Student: What is the starting design, and how does it sit on its target?

The target is a DUF59 domain-containing protein from Thermoprotei: MTENRKTGRYRIFNTEIRKILRDATKIYNKYRSPEANAKILRIEDEILIVRFDGSFCETCGINDWIDDFRYQLMNMGINTEIKEIIEVDESSRIAVFRIKSFENN

The binder is a nanobody: QVQLVESGGALVQPGGSLRLSCAASGFTASSNSVRWYRQAPGKEREWVAGMYGEFNIISYEDSVKGRFTISRDDARNTVYLQMNSLKPEDTAVYYCNVNVGGSYWGQGTQVTVSS

The two are predicted to dock like this:
Amino acid sequence: MTENRKTGRYRIFNTEIRKILRDATKIYNKYRSPEANAKILRIEDEILIVRFDGSFCETCGINDWIDDFRYQLMNMGINTEIKEIIEVDESSRIAVFRIKSFENN
Amino acid sequence: QVQLVESGGALVQPGGSLRLSCAASGFTASSNSVRWYRQAPGKEREWVAGMYGEFNIISYEDSVKGRFTISRDDARNTVYLQMNSLKPEDTAVYYCNVNVGGSYWGQGTQVTVSS
Repeated sequence: MTENRKTGRYRIFNTEIRKILRDATKIYNKYRSPEANAKILRIEDEILIVRFDGSFCETCGINDWIDDFRYQLMNMGINTEIKEIIEVDESSRIAVFRIKSFENN
Repeated sequence: QVQLVESGGALVQPGGSLRLSCAASGFTASSNSVRWYRQAPGKEREWVAGMYGEFNIISYEDSVKGRFTISRDDARNTVYLQMNSLKPEDTAVYYCNVNVGGSYWGQGTQVTVSS
């Protein structure tokens, strides 16, 4: 492994997956705002870091609101799992997603 | 120039502990994303843990959560992986990785957990 980036597997994810991730964010915000608003902070290979802001943080259903983003990605062919949900403050969460696969089948 | 050097891999018995080190040069670990991966023989490289310094976030793969702890010594520009309660399935070459205008990898350090 050289000091330059690259595993052959994850090269394919960068271009197409990044577009889908951005589109999924717009769709999520269209239907979940103002209660929850998602912003992608970082996409690094298979790791996706997303900030969620909103009144959903005052509910018992925080995980469900964040899981709705996972379902949106799944519907668009990107299977993920939520690795962490971190409280930033009373109205904000950061979720770390791991991309498991990308498929149209 | 960006460089990562892993060390601390060894042969240990199940239930044992190891601390891996990732010595970084050419970038500041506290301001970047430093991640640990592992690759077992015949398997794909898999993510283990990440320290996302820009956001002060630490995250772990489910199978290591509660047993492994990622940490950083800013004075030494070094990232650690403390591995406790080691299992045979943790046997792998462990790599650290950084994304600093590109993805960089160390040479890896072998961890073998065997009775």

Tutor: The structures and binding effects here are all computed, not measured. Numbering is sequential along each chain, not by an antibody scheme.

The nanobody lies across the target's strands. Its CDR2 covers a hydrophobic patch including Leu41, Ile47, Ile49 and Ile86, while CDR1 meets the target's Arg42, Glu44 and Asp45. From the framework, Tyr37 hydrogen-bonds to target Glu46, Trp47 rests on target Ile47, and Glu61, Asp62 and Lys65 form salt bridges.

Student: Binder Phe55 touches target Leu41, Arg42 and Ile49, and binder Ser59 touches target Glu84. Could F55L/S59D weaken the interaction?

Tutor: Yes, binding is predicted to weaken, and no reliable pose emerges. Aspartate may repel target Glu84, but the two mutations aren't separated.

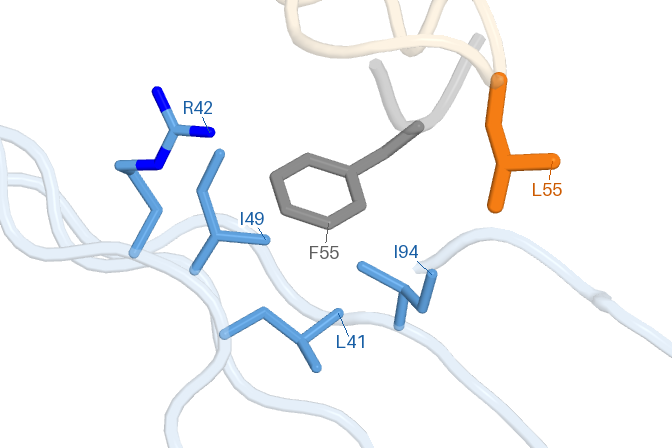
F55L overlaid on the parent's pose near target Leu41, Arg42 and Ile49, with the old side chain gray, the new orange and target residues blue. Only one of the repeated predictions is pictured each time, with dashes for its possible hydrogen bonds; the discussion ignores those that don't recur across predictions.

Student: Binder Arg35 bonds to target Asp45 and the Glu44 backbone, while binder Ile57 contacts target Ile86 and Ile94. What is your verdict on R35K/I57V?

Tutor: Favourable; predicted binding rises, making this the parent sequence. Lys35 forms salt bridges with both target acids, and Val57 keeps target Ile86. Lysine may fit the acidic pair better, though either mutation could be responsible.

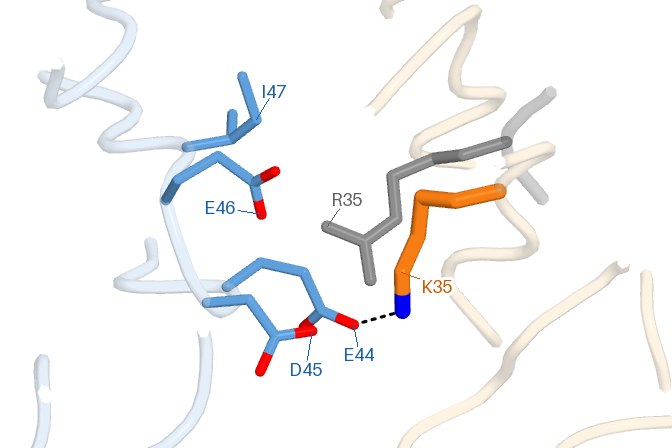
R35K beside target Glu44 and Asp45.

Student: Binder Tyr52 lies against target Glu44, Ile47 and Ile49, and binder Ser59 now hydrogen-bonds to target Glu84. Is Y52I/S59W stronger, weaker or unchanged?

Tutor: Much weaker, by prediction. The pose moves, with Ile52 touching only target Arg42 and Trp59 meeting target Ile47, Glu84 and Val96. Those contacts apparently cannot replace the original fit.

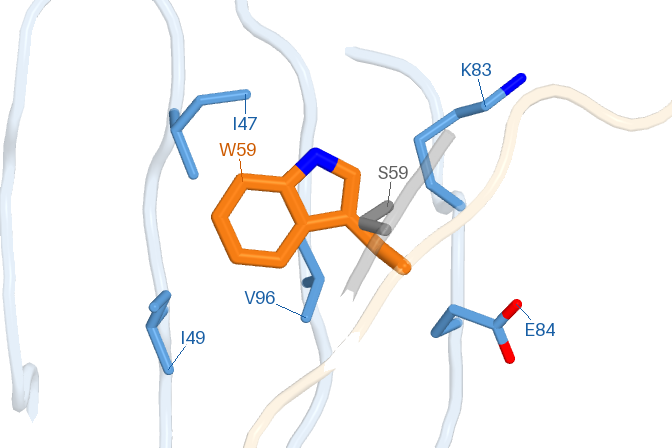
S59W near target Ile47, Glu84 and Val96.

Student: Binder Val57 touches target Ile86. Would V57A improve on the parent sequence?

Tutor: No, it is a large predicted setback. Alanine still reaches target Ile86, but binder residues 33, 35 and 52 stop packing against target Glu44. Perhaps valine's bulk helps seat the nanobody.

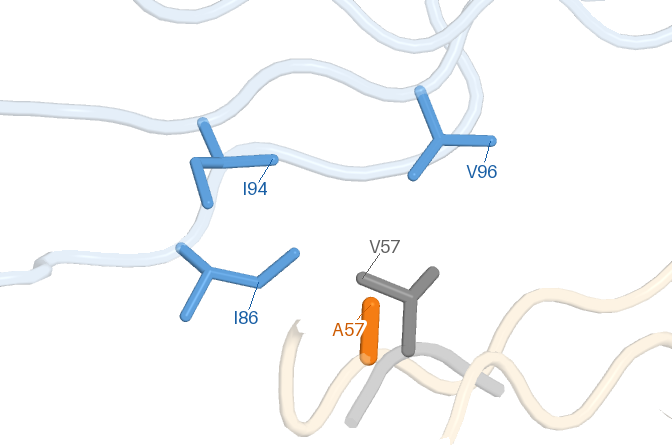
V57A near target Ile86, Ile94 and Val96.

Student: Binder Lys35 pairs with target Glu44 and Asp45, and binder Phe55 covers target Leu41, Arg42 and Ile49. Could K35D/F55Y weaken binding?

Tutor: Yes, sharply in the prediction, leaving no dependable pose. An acid facing two acids is the likely trouble, though this pair alone cannot establish that.

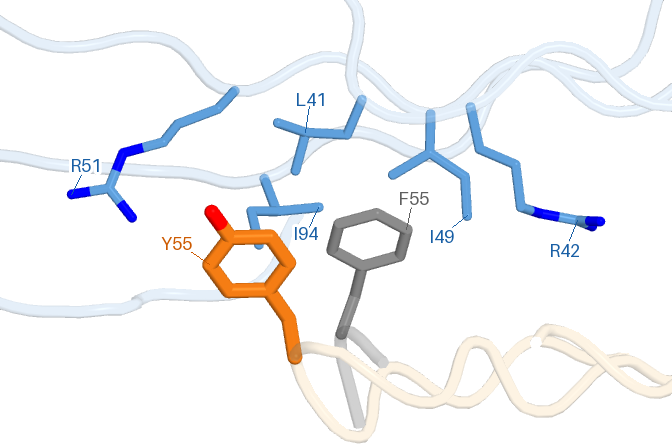
F55Y near target Leu41, Arg42 and Ile49.

Student: Binder Tyr104, in CDR3, has no steady target contact. How do you judge Y104F?

Tutor: Neutral; computed binding is flat. Phenylalanine makes no steady contact either, so the hydroxyl seems dispensable.

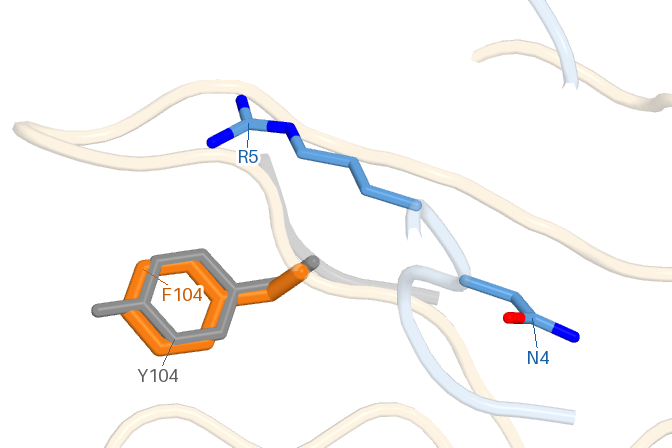
Y104F with target Asn4 and Arg5.

Student: Binder Ser33 touches target Glu44, and binder Ser59 bonds to target Glu84. Where does S33N/S59N fall: stronger, weaker or unchanged?

Tutor: Far weaker in the model, with no trustworthy pose. One or both sites may lack room for asparagine.

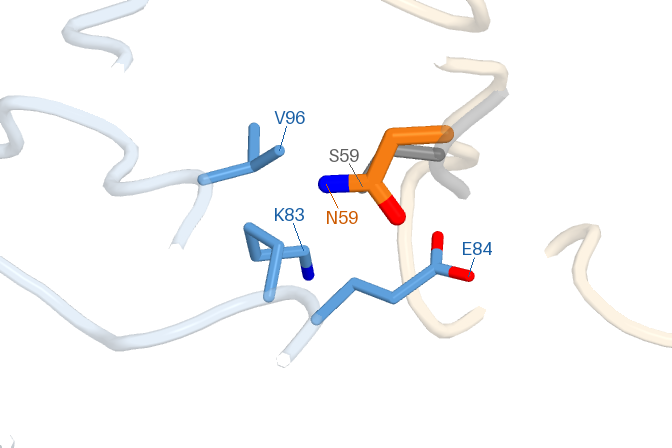
S59N near target Lys83, Glu84 and Val96.

Student: Would F55Y alone, replacing the ring on target Leu41, Arg42 and Ile49, be an improvement?

Tutor: No, it is predicted to be a lateral change. Tyr55 keeps only target Leu41, while binder Val57 picks up target Ile49, perhaps compensating. This points to K35D as the problem in the earlier pair.

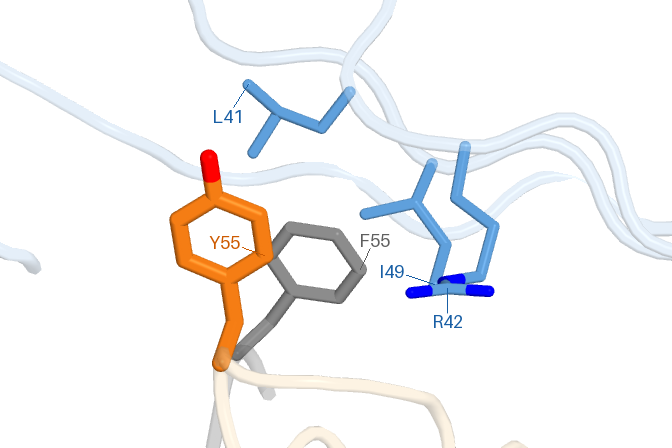
F55Y beside target Leu41, Arg42 and Ile49.

Student: Neither Gly53 nor Tyr104 of the binder steadily touches the target. Could G53S/Y104Q weaken the interaction?

Tutor: Unlikely; it is predicted to strengthen it, and becomes the parent sequence. Neither new residue makes a steady contact, so the contacts don't explain the gain.

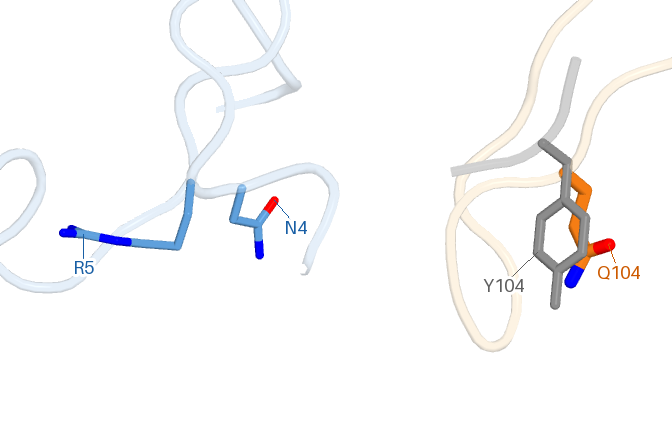
Y104Q with target Asn4 and Arg5.

Student: Binder Tyr52 rests on target Glu44, Ile47 and Ile49, and binder Ser59 on target Glu84. Your verdict on Y52F/S59K?

Tutor: Very unfavourable; predicted binding drops and the pose becomes uncertain. The lost hydroxyl, lysine's length or both could be the cause.

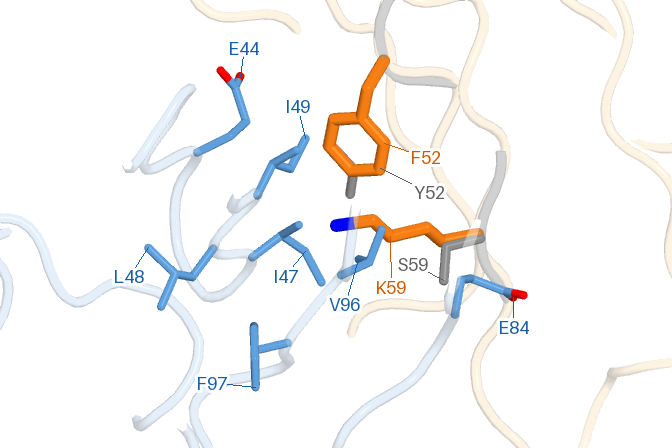
Y52F/S59K overlaid on the parent's pose near target Glu44, Ile47, Ile49 and Glu84.

Student: Binder Phe55 still contacts target Leu41, Arg42 and Ile49. Is F55V stronger, weaker or the same?

Tutor: Stronger, as modelled, so it is the new parent sequence. Val55 keeps target Leu41 and Ile49, while target Arg42 gains a hydrogen bond from binder Ser33 and packing from binder Glu54. A compact hydrophobe may cover the patch while leaving that arginine room.

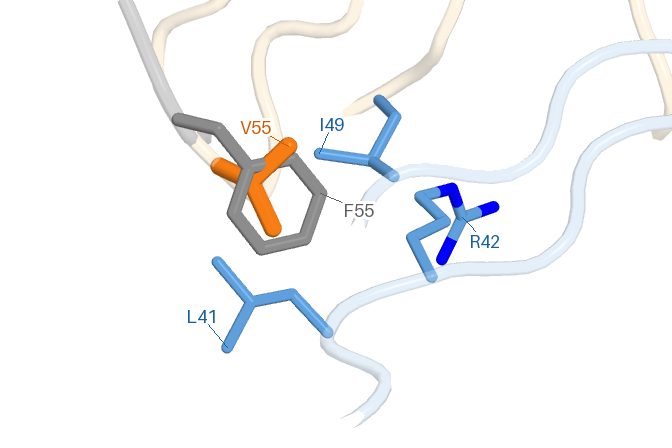
F55V beside target Leu41, Arg42 and Ile49.

Student: Binder Tyr52 meets target Glu44, Ile47 and Ile49, and binder Val57 meets target Ile49 and Ile86. Would switching to Y52L/V57M help?

Tutor: No, a major setback is predicted, without a credible pose. Both replacements are hydrophobic, which suggests shape matters too.

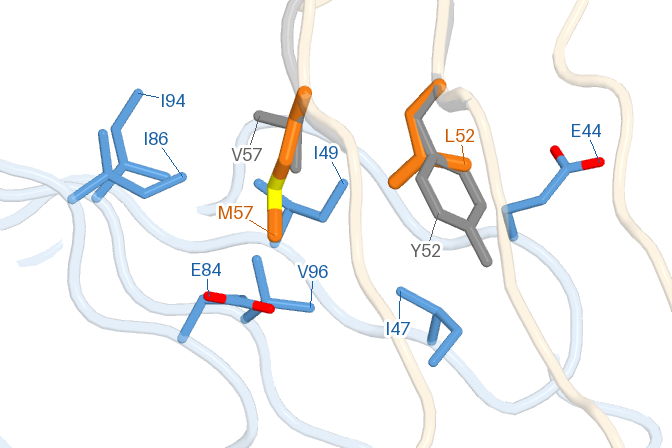
Y52L/V57M overlaid on the parent's pose near target Ile47, Ile49 and Ile86.

Student: Binder Val55 sits on target Leu41 and Ile49. Could V55Q weaken binding?

Tutor: Yes, the prediction is weaker. Glutamine only grazes target Leu41 and loses Ile49; its polar amide probably suits this greasy surface poorly.

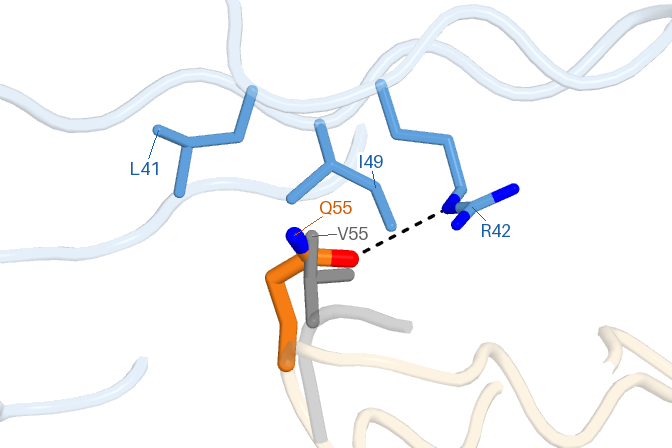
V55Q near target Leu41, Arg42 and Ile49.

Student: Binder Ala29, in CDR1, lacks any steady target contact. What about A29V?

Tutor: Neutral; expected binding is about the same, presumably because valine also stays clear of the target.

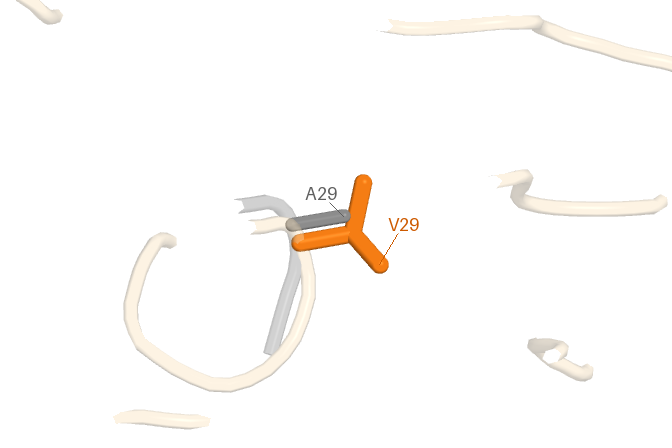
A29V, with no target residue close enough to draw.

Student: Binder Glu54 forms a salt bridge with target Arg42 but lies near the like-charged target Glu44. How would you class E54D?

Tutor: As a weaker predicted binder. Aspartate keeps the bridge and packing and avoids target Glu44, so the contacts don't account for the loss. Glutamate's longer reach may give better geometry.

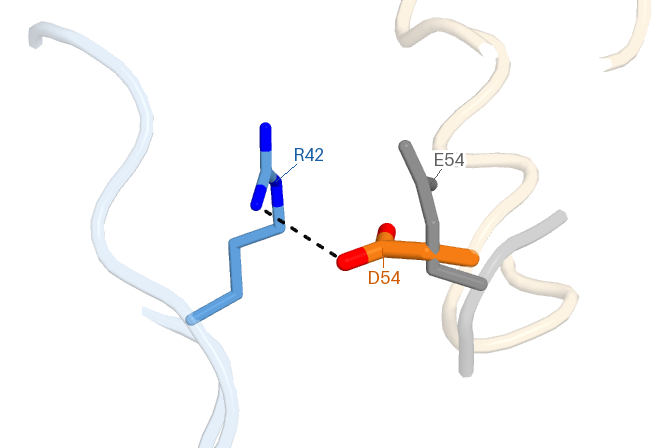
E54D beside target Arg42.

Student: Binder Val57 touches target Ile49 and Ile86, and binder Asn99 hydrogen-bonds to target Glu44 and Asp45. Would V57Y/N99K improve the parent sequence?

Tutor: No, predicted binding falls steeply and no convincing pose remains. Tyrosine may crowd the patch, or lysine may disrupt the hydrogen bonding despite its complementary charge.

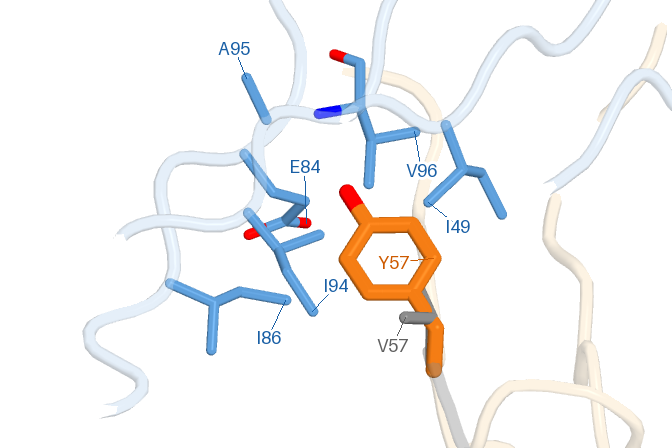
V57Y overlaid on the parent's pose near target Ile49, Ile86 and Ile94.

Student: Could Y52I alone, removing the ring from target Glu44, Ile47 and Ile49, weaken the interaction?

Tutor: Yes, greatly, according to the prediction, and the pose is unresolved. This isolates position 52: tyrosine's broad ring probably spans a surface that isoleucine cannot.

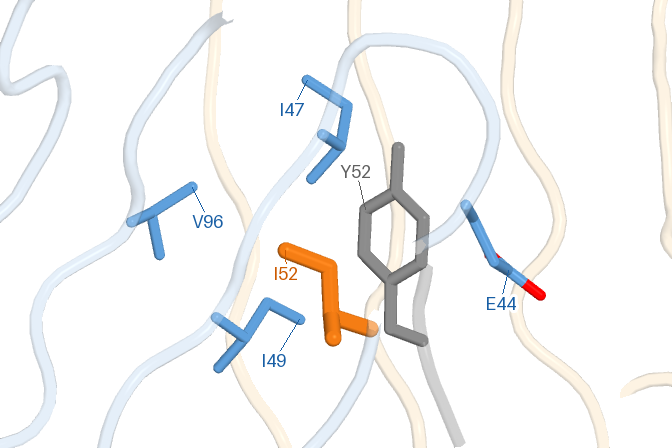
Y52I near target Glu44, Ile47 and Ile49.

Student: Binder Ser33 bonds to target Arg42 and touches Glu44, while binder Ser59 touches target Glu84 and Val96. Your verdict on S33G/S59R?

Tutor: Strongly unfavourable for computed binding, with no settled pose. Glycine gives up a hydrogen-bonding hydroxyl and arginine may be too bulky; either could matter.

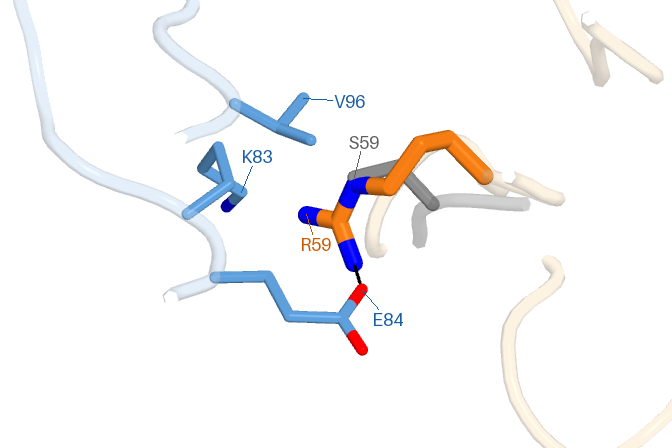
S59R near target Lys83, Glu84 and Val96.

Student: With binder Tyr52 on target Glu44, Ile47 and Ile49, and binder Ser59 on target Glu84 and Val96, is Y52K/S59R stronger, weaker or unchanged?

Tutor: Much weaker by prediction, again lacking a reliable pose. Nearby target acids apparently don't make up for putting long, charged chains against hydrophobic residues.

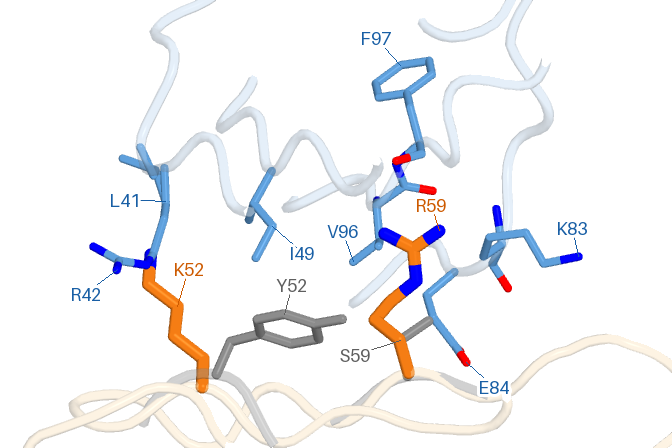
Y52K/S59R overlaid on the parent's pose near target Ile49, Glu84 and Val96.

Student: Which design comes out best?

Tutor: The one carrying R35K/G53S/F55V/I57V/Y104Q. It is predicted to bind far better than the start, with a confidently modelled interface.

Its sequence is: QVQLVESGGALVQPGGSLRLSCAASGFTASSNSVKWYRQAPGKEREWVAGMYSEVNVISYEDSVKGRFTISRDDARNTVYLQMNSLKPEDTAVYYCNVNVGGSQWGQGTQVTVSS

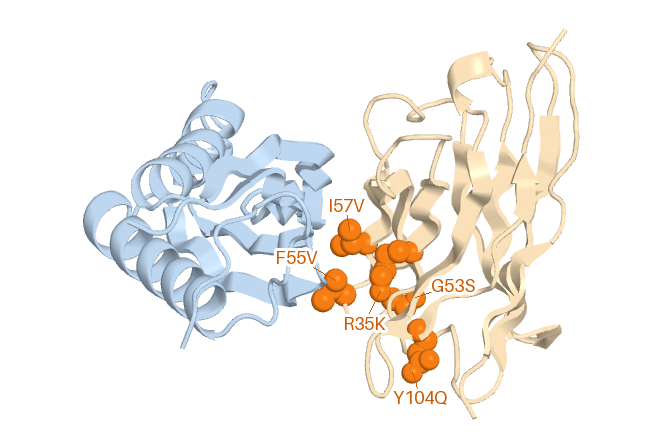
The final complex, with the target pale blue, the binder pale orange and side chains differing from the start as orange spheres.

Student: So what does this target want from a binder?

Tutor: The predictions favor a close fit over its hydrophobic strands: binder Tyr52 on target Ile47 and Ile49, flanked by valines at 55 and 57 reaching target Leu41 and Ile86. Around that, they favor binder Lys35 and Asn99 facing target Glu44 and Asp45, and binder Ser33 and Glu54 holding target Arg42.

The framework contacts persist but go untested: binder Tyr37 and Trp47 pack, Glu61 and Asp62 meet the target's basic residues, and Lys65 pairs with target Glu84. Binder Ser53 and Gln104 help as a pair, for unclear reasons.

The predictions argue against replacing binder Tyr52, shrinking 57 to alanine, shortening Glu54, or placing glutamine at 55 or an acid at 35. They also favor keeping the small serines at 33 and 59, though those are only ever changed alongside another mutation.